Substitutions in a nanobody against a PqqD family chaperone

The target is a lasso peptide biosynthesis PqqD family chaperone from Gammaproteobacteria, possibly one domain of it.

Target sequence: MSELTLDCKLRRKPDQIFTDMDGDTVMMVPETGNYFGISGTGSRIWELLEAPQSITDIVEQICNEYEVTEQQCQQDTLSFCQSLVDNQLVDIQS

Starting nanobody, numbered sequentially along the chain: QVQLVESGGGLVQAGGSLRLSCAASGNSFDVYLMGWYRQTPGSQRELVATIYVRNNNYAGNTNYVDSVKGRFTISGDNAKNTVYLQMSSLKPEDTAVYYCNLLKFLTYHGDPGNYWGQGTQVTVSS

Predicted complex (target, then binder):
Amino acid sequence: MSELTLDCKLRRKPDQIFTDMDGDTVMMVPETGNYFGISGTGSRIWELLEAPQSITDIVEQICNEYEVTEQQCQQDTLSFCQSLVDNQLVDIQS
Amino acid sequence: QVQLVESGGGLVQAGGSLRLSCAASGNSFDVYLMGWYRQTPGSQRELVATIYVRNNNYAGNTNYVDSVKGRFTISGDNAKNTVYLQMSSLKPEDTAVYYCNLLKFLTYHGDPGNYWGQGTQVTVSS
Repeated sequence: MSELTLDCKLRRKPDQIFTDMDGDTVMMVPETGNYFGISGTGSRIWELLEAPQSITDIVEQICNEYEVTEQQCQQDTLSFCQSLVDNQLVDIQS
Repeated sequence: QVQLVESGGGLVQAGGSLRLSCAASGNSFDVYLMGWYRQTPGSQRELVATIYVRNNNYAGNTNYVDSVKGRFTISGDNAKNTVYLQMSSLKPEDTAVYYCNLLKFLTYHGDPGNYWGQGTQVTVSS
């Protein structure tokens, strides 16, 4: 898989089956009955990705809430988004 | 690093009871889903029951497959990092290998994880 950059745009894959569980997101894989979960700030990013978002846009919307350097917040956001791509939960847009 | 150890399986007559335990070691997660699955030879693993854990307390969110509702109860002891499956009114069709599962949620600061135990055999004779 290509390594993500701040300019990459992402969007949730269509037809995901998921539900809210006390602010967290739980998805079920129909073929196996296995679950996948997203929690905390990740659930907020999941919500934003209903529409196409660049990683720069996500950083601007999320990182004011963390008490870390902007650089660390960017890296955490990149890492989280890479996990979404690696788990085939989002598409990379052109 | 996360290890799940099941115990409590065995041979029991129909109508009987068993309690399965799953001890989790290496788990320091704040939010996760634990559960039990079962499998017979030649079939896919089937979900049996799950329990949602948040902030060191069980959230009270449990789910069961329809075939075990009213007979099986999932619970947990957060202080011992252990979940239990109390099985009652057992039927021969409950015979299977039961696997403990821990699903670590994808968080902003951590990758997801999906961990399985080695399984414990439950055999229900008629």

All structures and effects on binding described here are computational predictions, not measurements.

1. What does L103F + F105Y, in the binder's CDR3, do to the starting nanobody? Predicted affinity falls. In the parent, meaning the best design so far, L103 rests against target Y35 and F36, while F105 lies across target D24, V26, G37, I38 and S39. The new design has no reliable bound model. A larger side chain at 103 or an added hydroxyl at 105 may fit poorly against these strand residues, but the two effects cannot be separated.

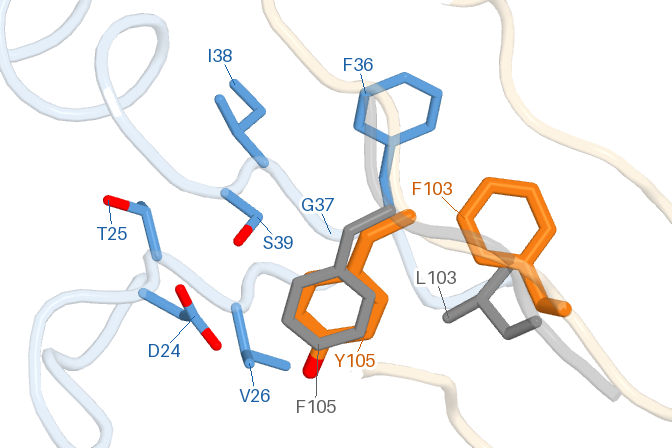
L103F + F105Y with target D24, V26, F36 and G37 to S39; in close-ups, old side chains are gray, new ones orange and target residues blue. Throughout, dashed lines are the polar contacts of just the one model drawn; a bond that most other predictions lack is treated as absent in the text.

2. How does F105Q + D111N, also in CDR3, fare? The pair is predicted to be harmful. It replaces the broadly contacting F105 ring with a flexible, polar amide and removes the charge from D111, which only grazes target S83. The binder's placement becomes uncertain. Losing the ring seems the likelier cause, although neither substitution is tested alone.

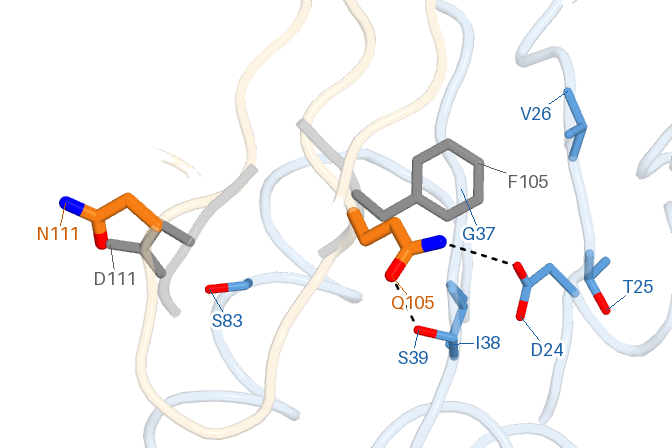
F105Q + D111N with target D24 to V26, G37 to S39 and S83.

3. What happens with P112G, further along CDR3? Predicted affinity stays about the same, and the parent is kept. Binder P112 leans on target F36, whereas glycine makes no consistent contact. Binder L33 also loses touch with target Y35. Neither those contacts nor the stiffness of proline appears essential here.

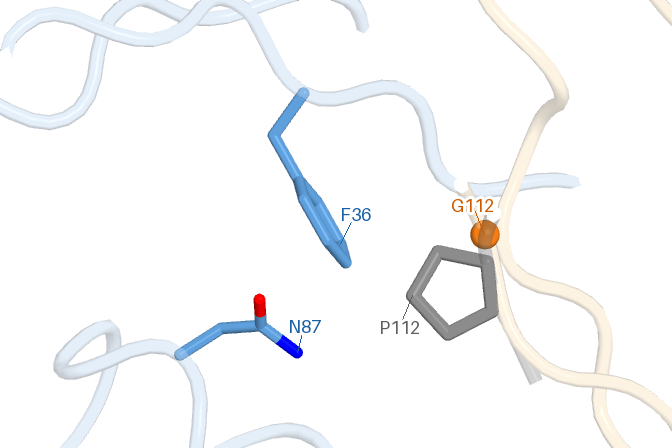
P112G with target F36 and N87.

4. What about V31A + Y108G, in CDR1 and CDR3? Together they are predicted to be harmful. The parent's V31 touches target S39. Its Y108 sits against T41, I45, D76, T77 and F80 on the target's helices, and hydrogen bonds to T77 and the C73 backbone. With one side chain shortened and the other removed, no dependable complex emerges. Lost packing or a looser CDR3 could be responsible, but the effect cannot be pinned on either position.

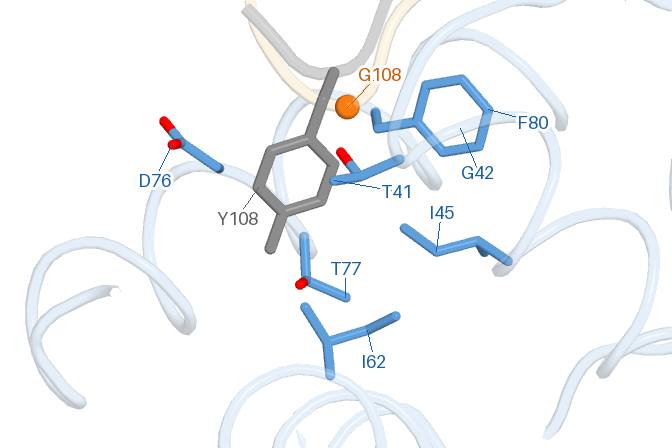
Y108G with target T41, I45, D76, T77 and F80.

5. How does Y108T alone compare with the parent? It is predicted to be harmless, though it brings no gain and is not kept. Threonine still reaches target T41, D76 and F80, but gives up I45, T77 and the tyrosine's hydrogen bonds. Elsewhere, binder T107 settles against target S39, while binder L33 and L47 lose contact with target Y35. The result suggests that a small side chain covering part of the helical surface can stand in for the ring and its hydrogen bonds.

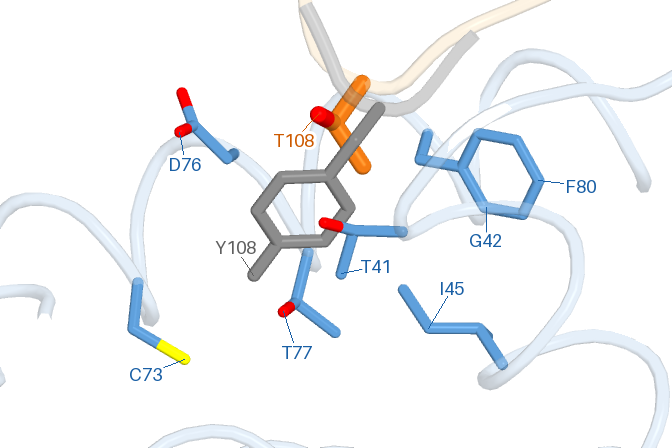
Y108T with target T41, I45, C73, D76, T77 and F80.

6. Does V31T, in CDR1, make a difference? Predicted affinity is essentially unchanged, so the parent stays. Threonine has nearly the same branched shape as valine and keeps the contact with target S39, although binder L33 and L47 again lose theirs with target Y35. At this size, position 31 seems to accept a hydroxyl in place of a methyl group.

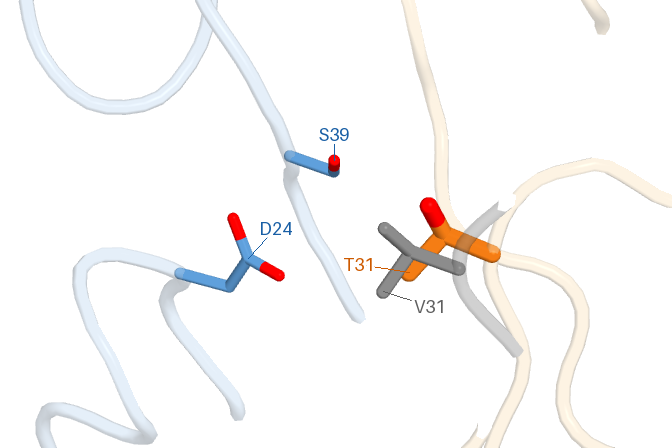
V31T with target D24 and S39.

7. What does Y52R do in CDR2? The substitution is predicted to be harmless, without improving on the parent. Binder Y52 lies against target M21 and hydrogen bonds to its backbone and to D24. Arginine preserves both interactions with M21 and forms salt bridges with target D22 and D24, while the contact between binder L33 and target Y35 drops out. Both side chains are long hydrogen bond donors, which may explain why either suits this acidic patch.

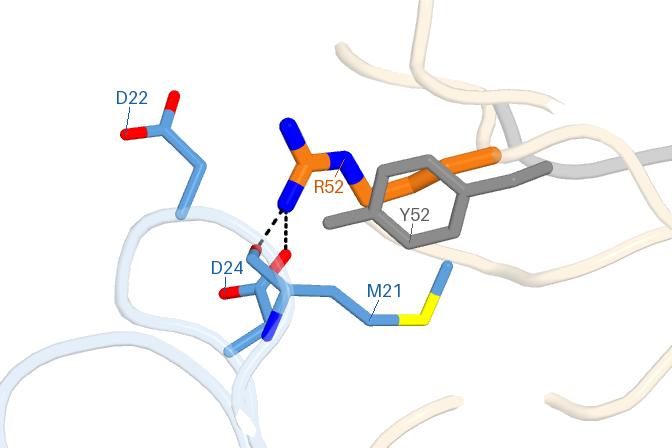
Y52R with target M21, D22 and D24.

8. What is the effect of L103V in CDR3? Predicted affinity rises, and this design becomes the parent. Valine touches the same target residues as leucine, Y35 and F36, so the contacts do not explain the gain. One possibility is that a shorter side chain, branched close to the backbone, favors an extended chain and fits more easily beside the target's strand.

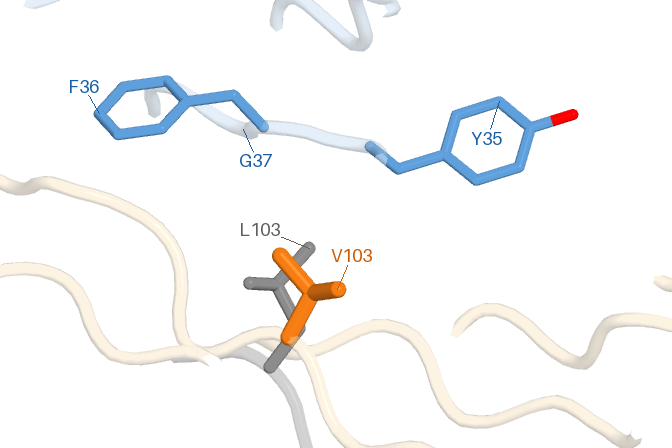
L103V with target Y35, F36 and G37.

9. How does the new parent respond to L33M + F105M, in CDR1 and CDR3? Its predicted affinity falls. Binder residue 33 shifts from target Y35 to M21 and V26. At 105, methionine retains target G37 and I38 but loses D24, V26 and S39. A flexible chain may be a poor replacement for a flat ring on this surface even when it is hydrophobic, though the change at 33 could also contribute.

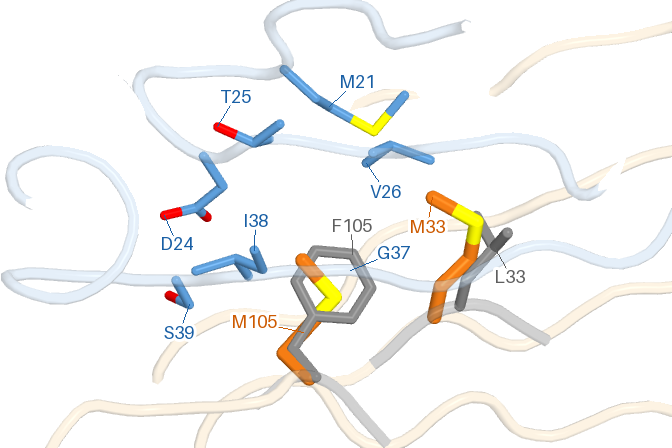
L33M + F105M with target M21, D24, V26 and G37 to S39.

10. What follows from N114T, near the end of CDR3? There is no appreciable change in predicted affinity, and the substitution is not carried forward. Binder N114 only brushes target N34, and threonine has no lasting contact. Framework residue N61 of the binder comes to rest against target M21, with no evident benefit. Position 114 appears peripheral to the interface.

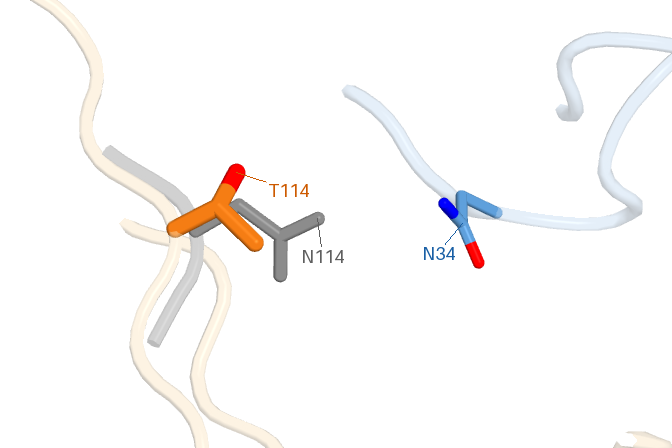
N114T with target N34.

11. And T107S, in the middle of CDR3? This is predicted to be helpful, and the design carrying L103V + T107S becomes the parent. Serine, like threonine, makes only glancing contact with target S39 and F80. Binder N61 gains a contact with target M21, but it also did so in design 10 without benefit, so the contacts leave the improvement unexplained. Removing a methyl group might let the loop settle more comfortably.

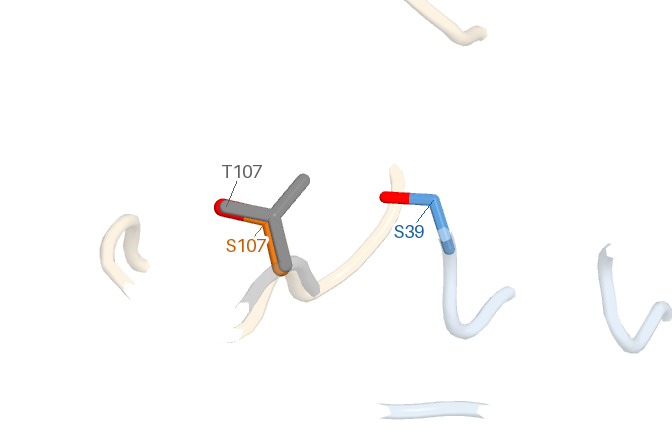
T107S with target S39.

12. Where does V103K + F105Y, both in CDR3, lead? Predicted affinity falls sharply. Lysine puts a long, charged side chain where valine meets target Y35 and F36, and tyrosine adds a hydroxyl to the ring lying over target D24, V26 and G37 to S39. The complex can no longer be modelled with confidence. Designs 1 and 12 share F105Y, which casts suspicion on the hydroxyl, but both also enlarge residue 103.

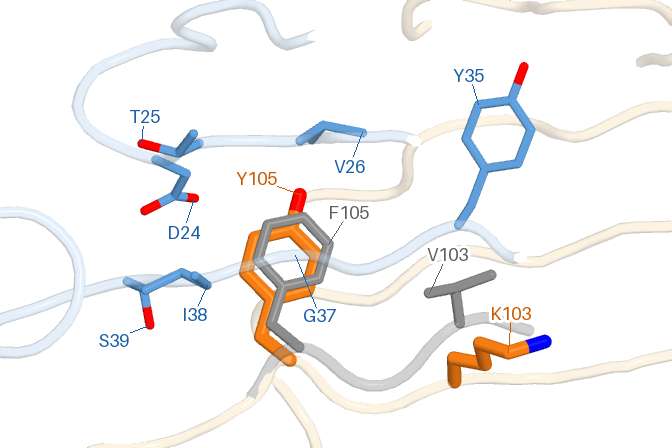
V103K + F105Y with target D24, V26, Y35 and G37 to S39.

13. What does V31L do in CDR1? It is predicted to be very harmful. Leucine keeps the contact with target S39 and extends to D24, the aspartate that binder Y52, R54 and F105 all engage. A longer nonpolar group may crowd that site or shield its charge from water. Since the valine-sized threonine is tolerated, size or shape probably matters more than polarity at 31. An added contact is not necessarily a favorable one.

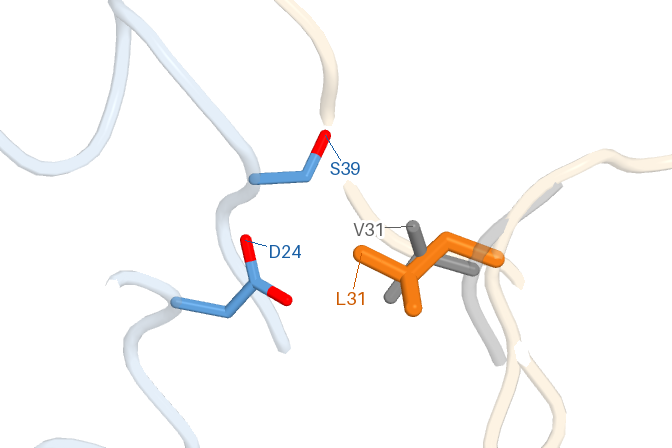
V31L with target D24 and S39.

14. How does Y52I, in CDR2, turn out? Predicted affinity falls. Isoleucine still touches target M21, but loses the parent's contact with D22 and cannot make the hydrogen bonds to D24 and the M21 backbone. Binder R54 takes over the backbone bond, apparently without making up the loss. Taken with Y52R, this suggests that position 52 needs reach and a hydrogen bond donor, and that hydrophobic contact alone is insufficient.

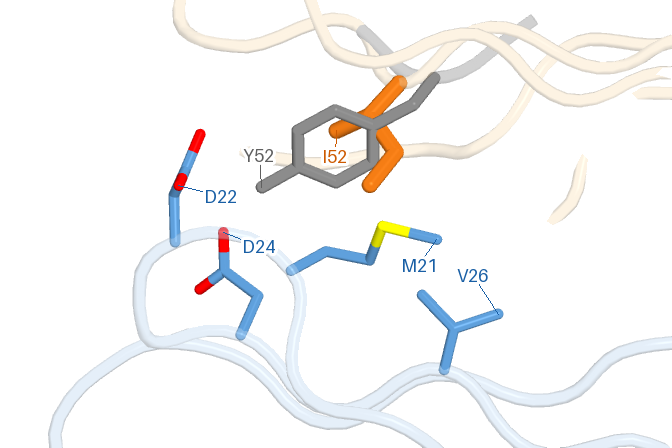
Y52I with target M21, D22, D24 and V26.

15. What comes of L33P + R54Y, in CDR1 and CDR2? The combination is predicted to be severely harmful. In the parent, L33 meets target Y35, while R54 lies against target D22, hydrogen bonds to its backbone and forms a salt bridge with D24. The new design yields no trustworthy binding arrangement. Tyrosine cannot supply the salt bridge, and proline may distort the binder's backbone, so either could account for the drop.

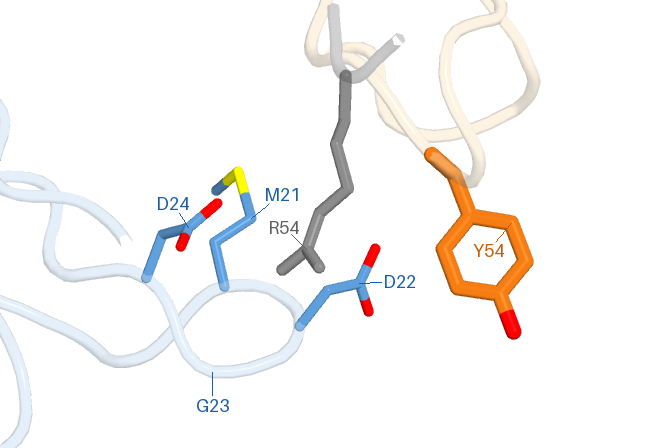
R54Y, laid onto the parent's pose, with target M21, D22, G23 and D24.

16. What does T50H + Y108L do, in CDR2 and CDR3? Predicted affinity rises, and both substitutions are kept. Histidine, like the threonine before it, contacts target Y35, and may offer that ring a broader surface. Leucine covers target T41, I45, D76 and F80, giving up T77 and the tyrosine's hydrogen bonds. Binder L106 gains contact with target L84, while binder V103 loses Y35 and F36 and binder H109 loses its hydrogen bond to D76. Better nonpolar fit against the helices is a plausible explanation, but neither substitution can be credited alone.

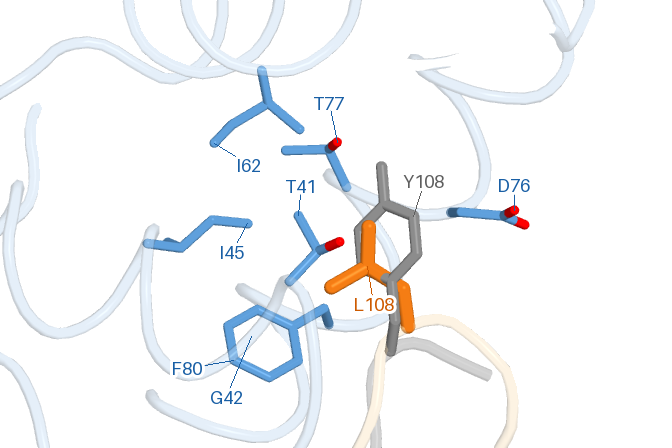
Y108L with target T41, I45, D76, T77 and F80.

The best design overall is design 16, which carries T50H + L103V + T107S + Y108L. Its interface is modelled with confidence, and its predicted affinity is far above that of the starting nanobody.

Final sequence: QVQLVESGGGLVQAGGSLRLSCAASGNSFDVYLMGWYRQTPGSQRELVAHIYVRNNNYAGNTNYVDSVKGRFTISGDNAKNTVYLQMSSLKPEDTAVYYCNLVKFLSLHGDPGNYWGQGTQVTVSS

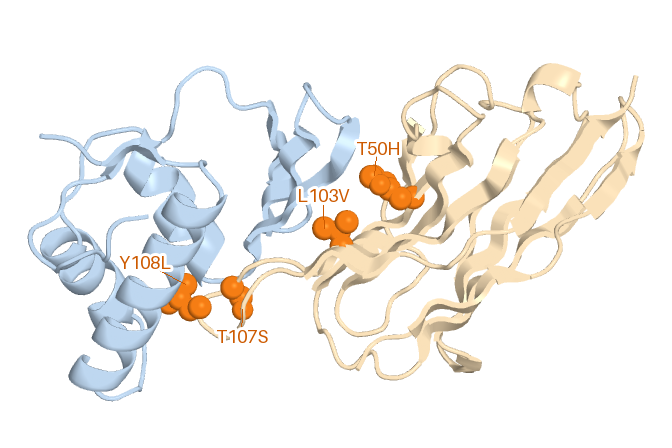
The final complex, with the target pale blue, the binder pale orange and side chains that differ from the start as orange spheres.

What does this target want from a binder? The predictions favor a CDR3 that lies along the target's strand and reaches onto its helices. Binder L106, never varied here, makes backbone hydrogen bonds with target G37 and S39 while its side chain meets F36, F80, S83 and L84. Beside it, phenylalanine is the safest choice at 105, although every replacement came with a second substitution. Position 108 covers target T41, I45, D76 and F80 and needs no aromatic ring: threonine is tolerated, and leucine appears in the best design. The smaller valine at 103 and serine at 107 are each predicted to be helpful.

At target M21, D22 and D24, the predictions favor long hydrogen bond donors: tyrosine or arginine at binder position 52, with R54 left in place. Position 31 suits a small branched residue. Target Y35 is surrounded by binder L33, L47, H50 and N63, and the binder's framework residues Y37 and Q44 hydrogen bond to the backbones of target G33 and T32. Binder positions 112 and 114 look more permissive.

The clearest things to avoid are leucine at 31 and isoleucine at 52. With less certainty, because they are tested only in pairs, the predictions also argue against replacing F105 or R54, a bulky or charged residue at 103, glycine at 108 and proline at 33.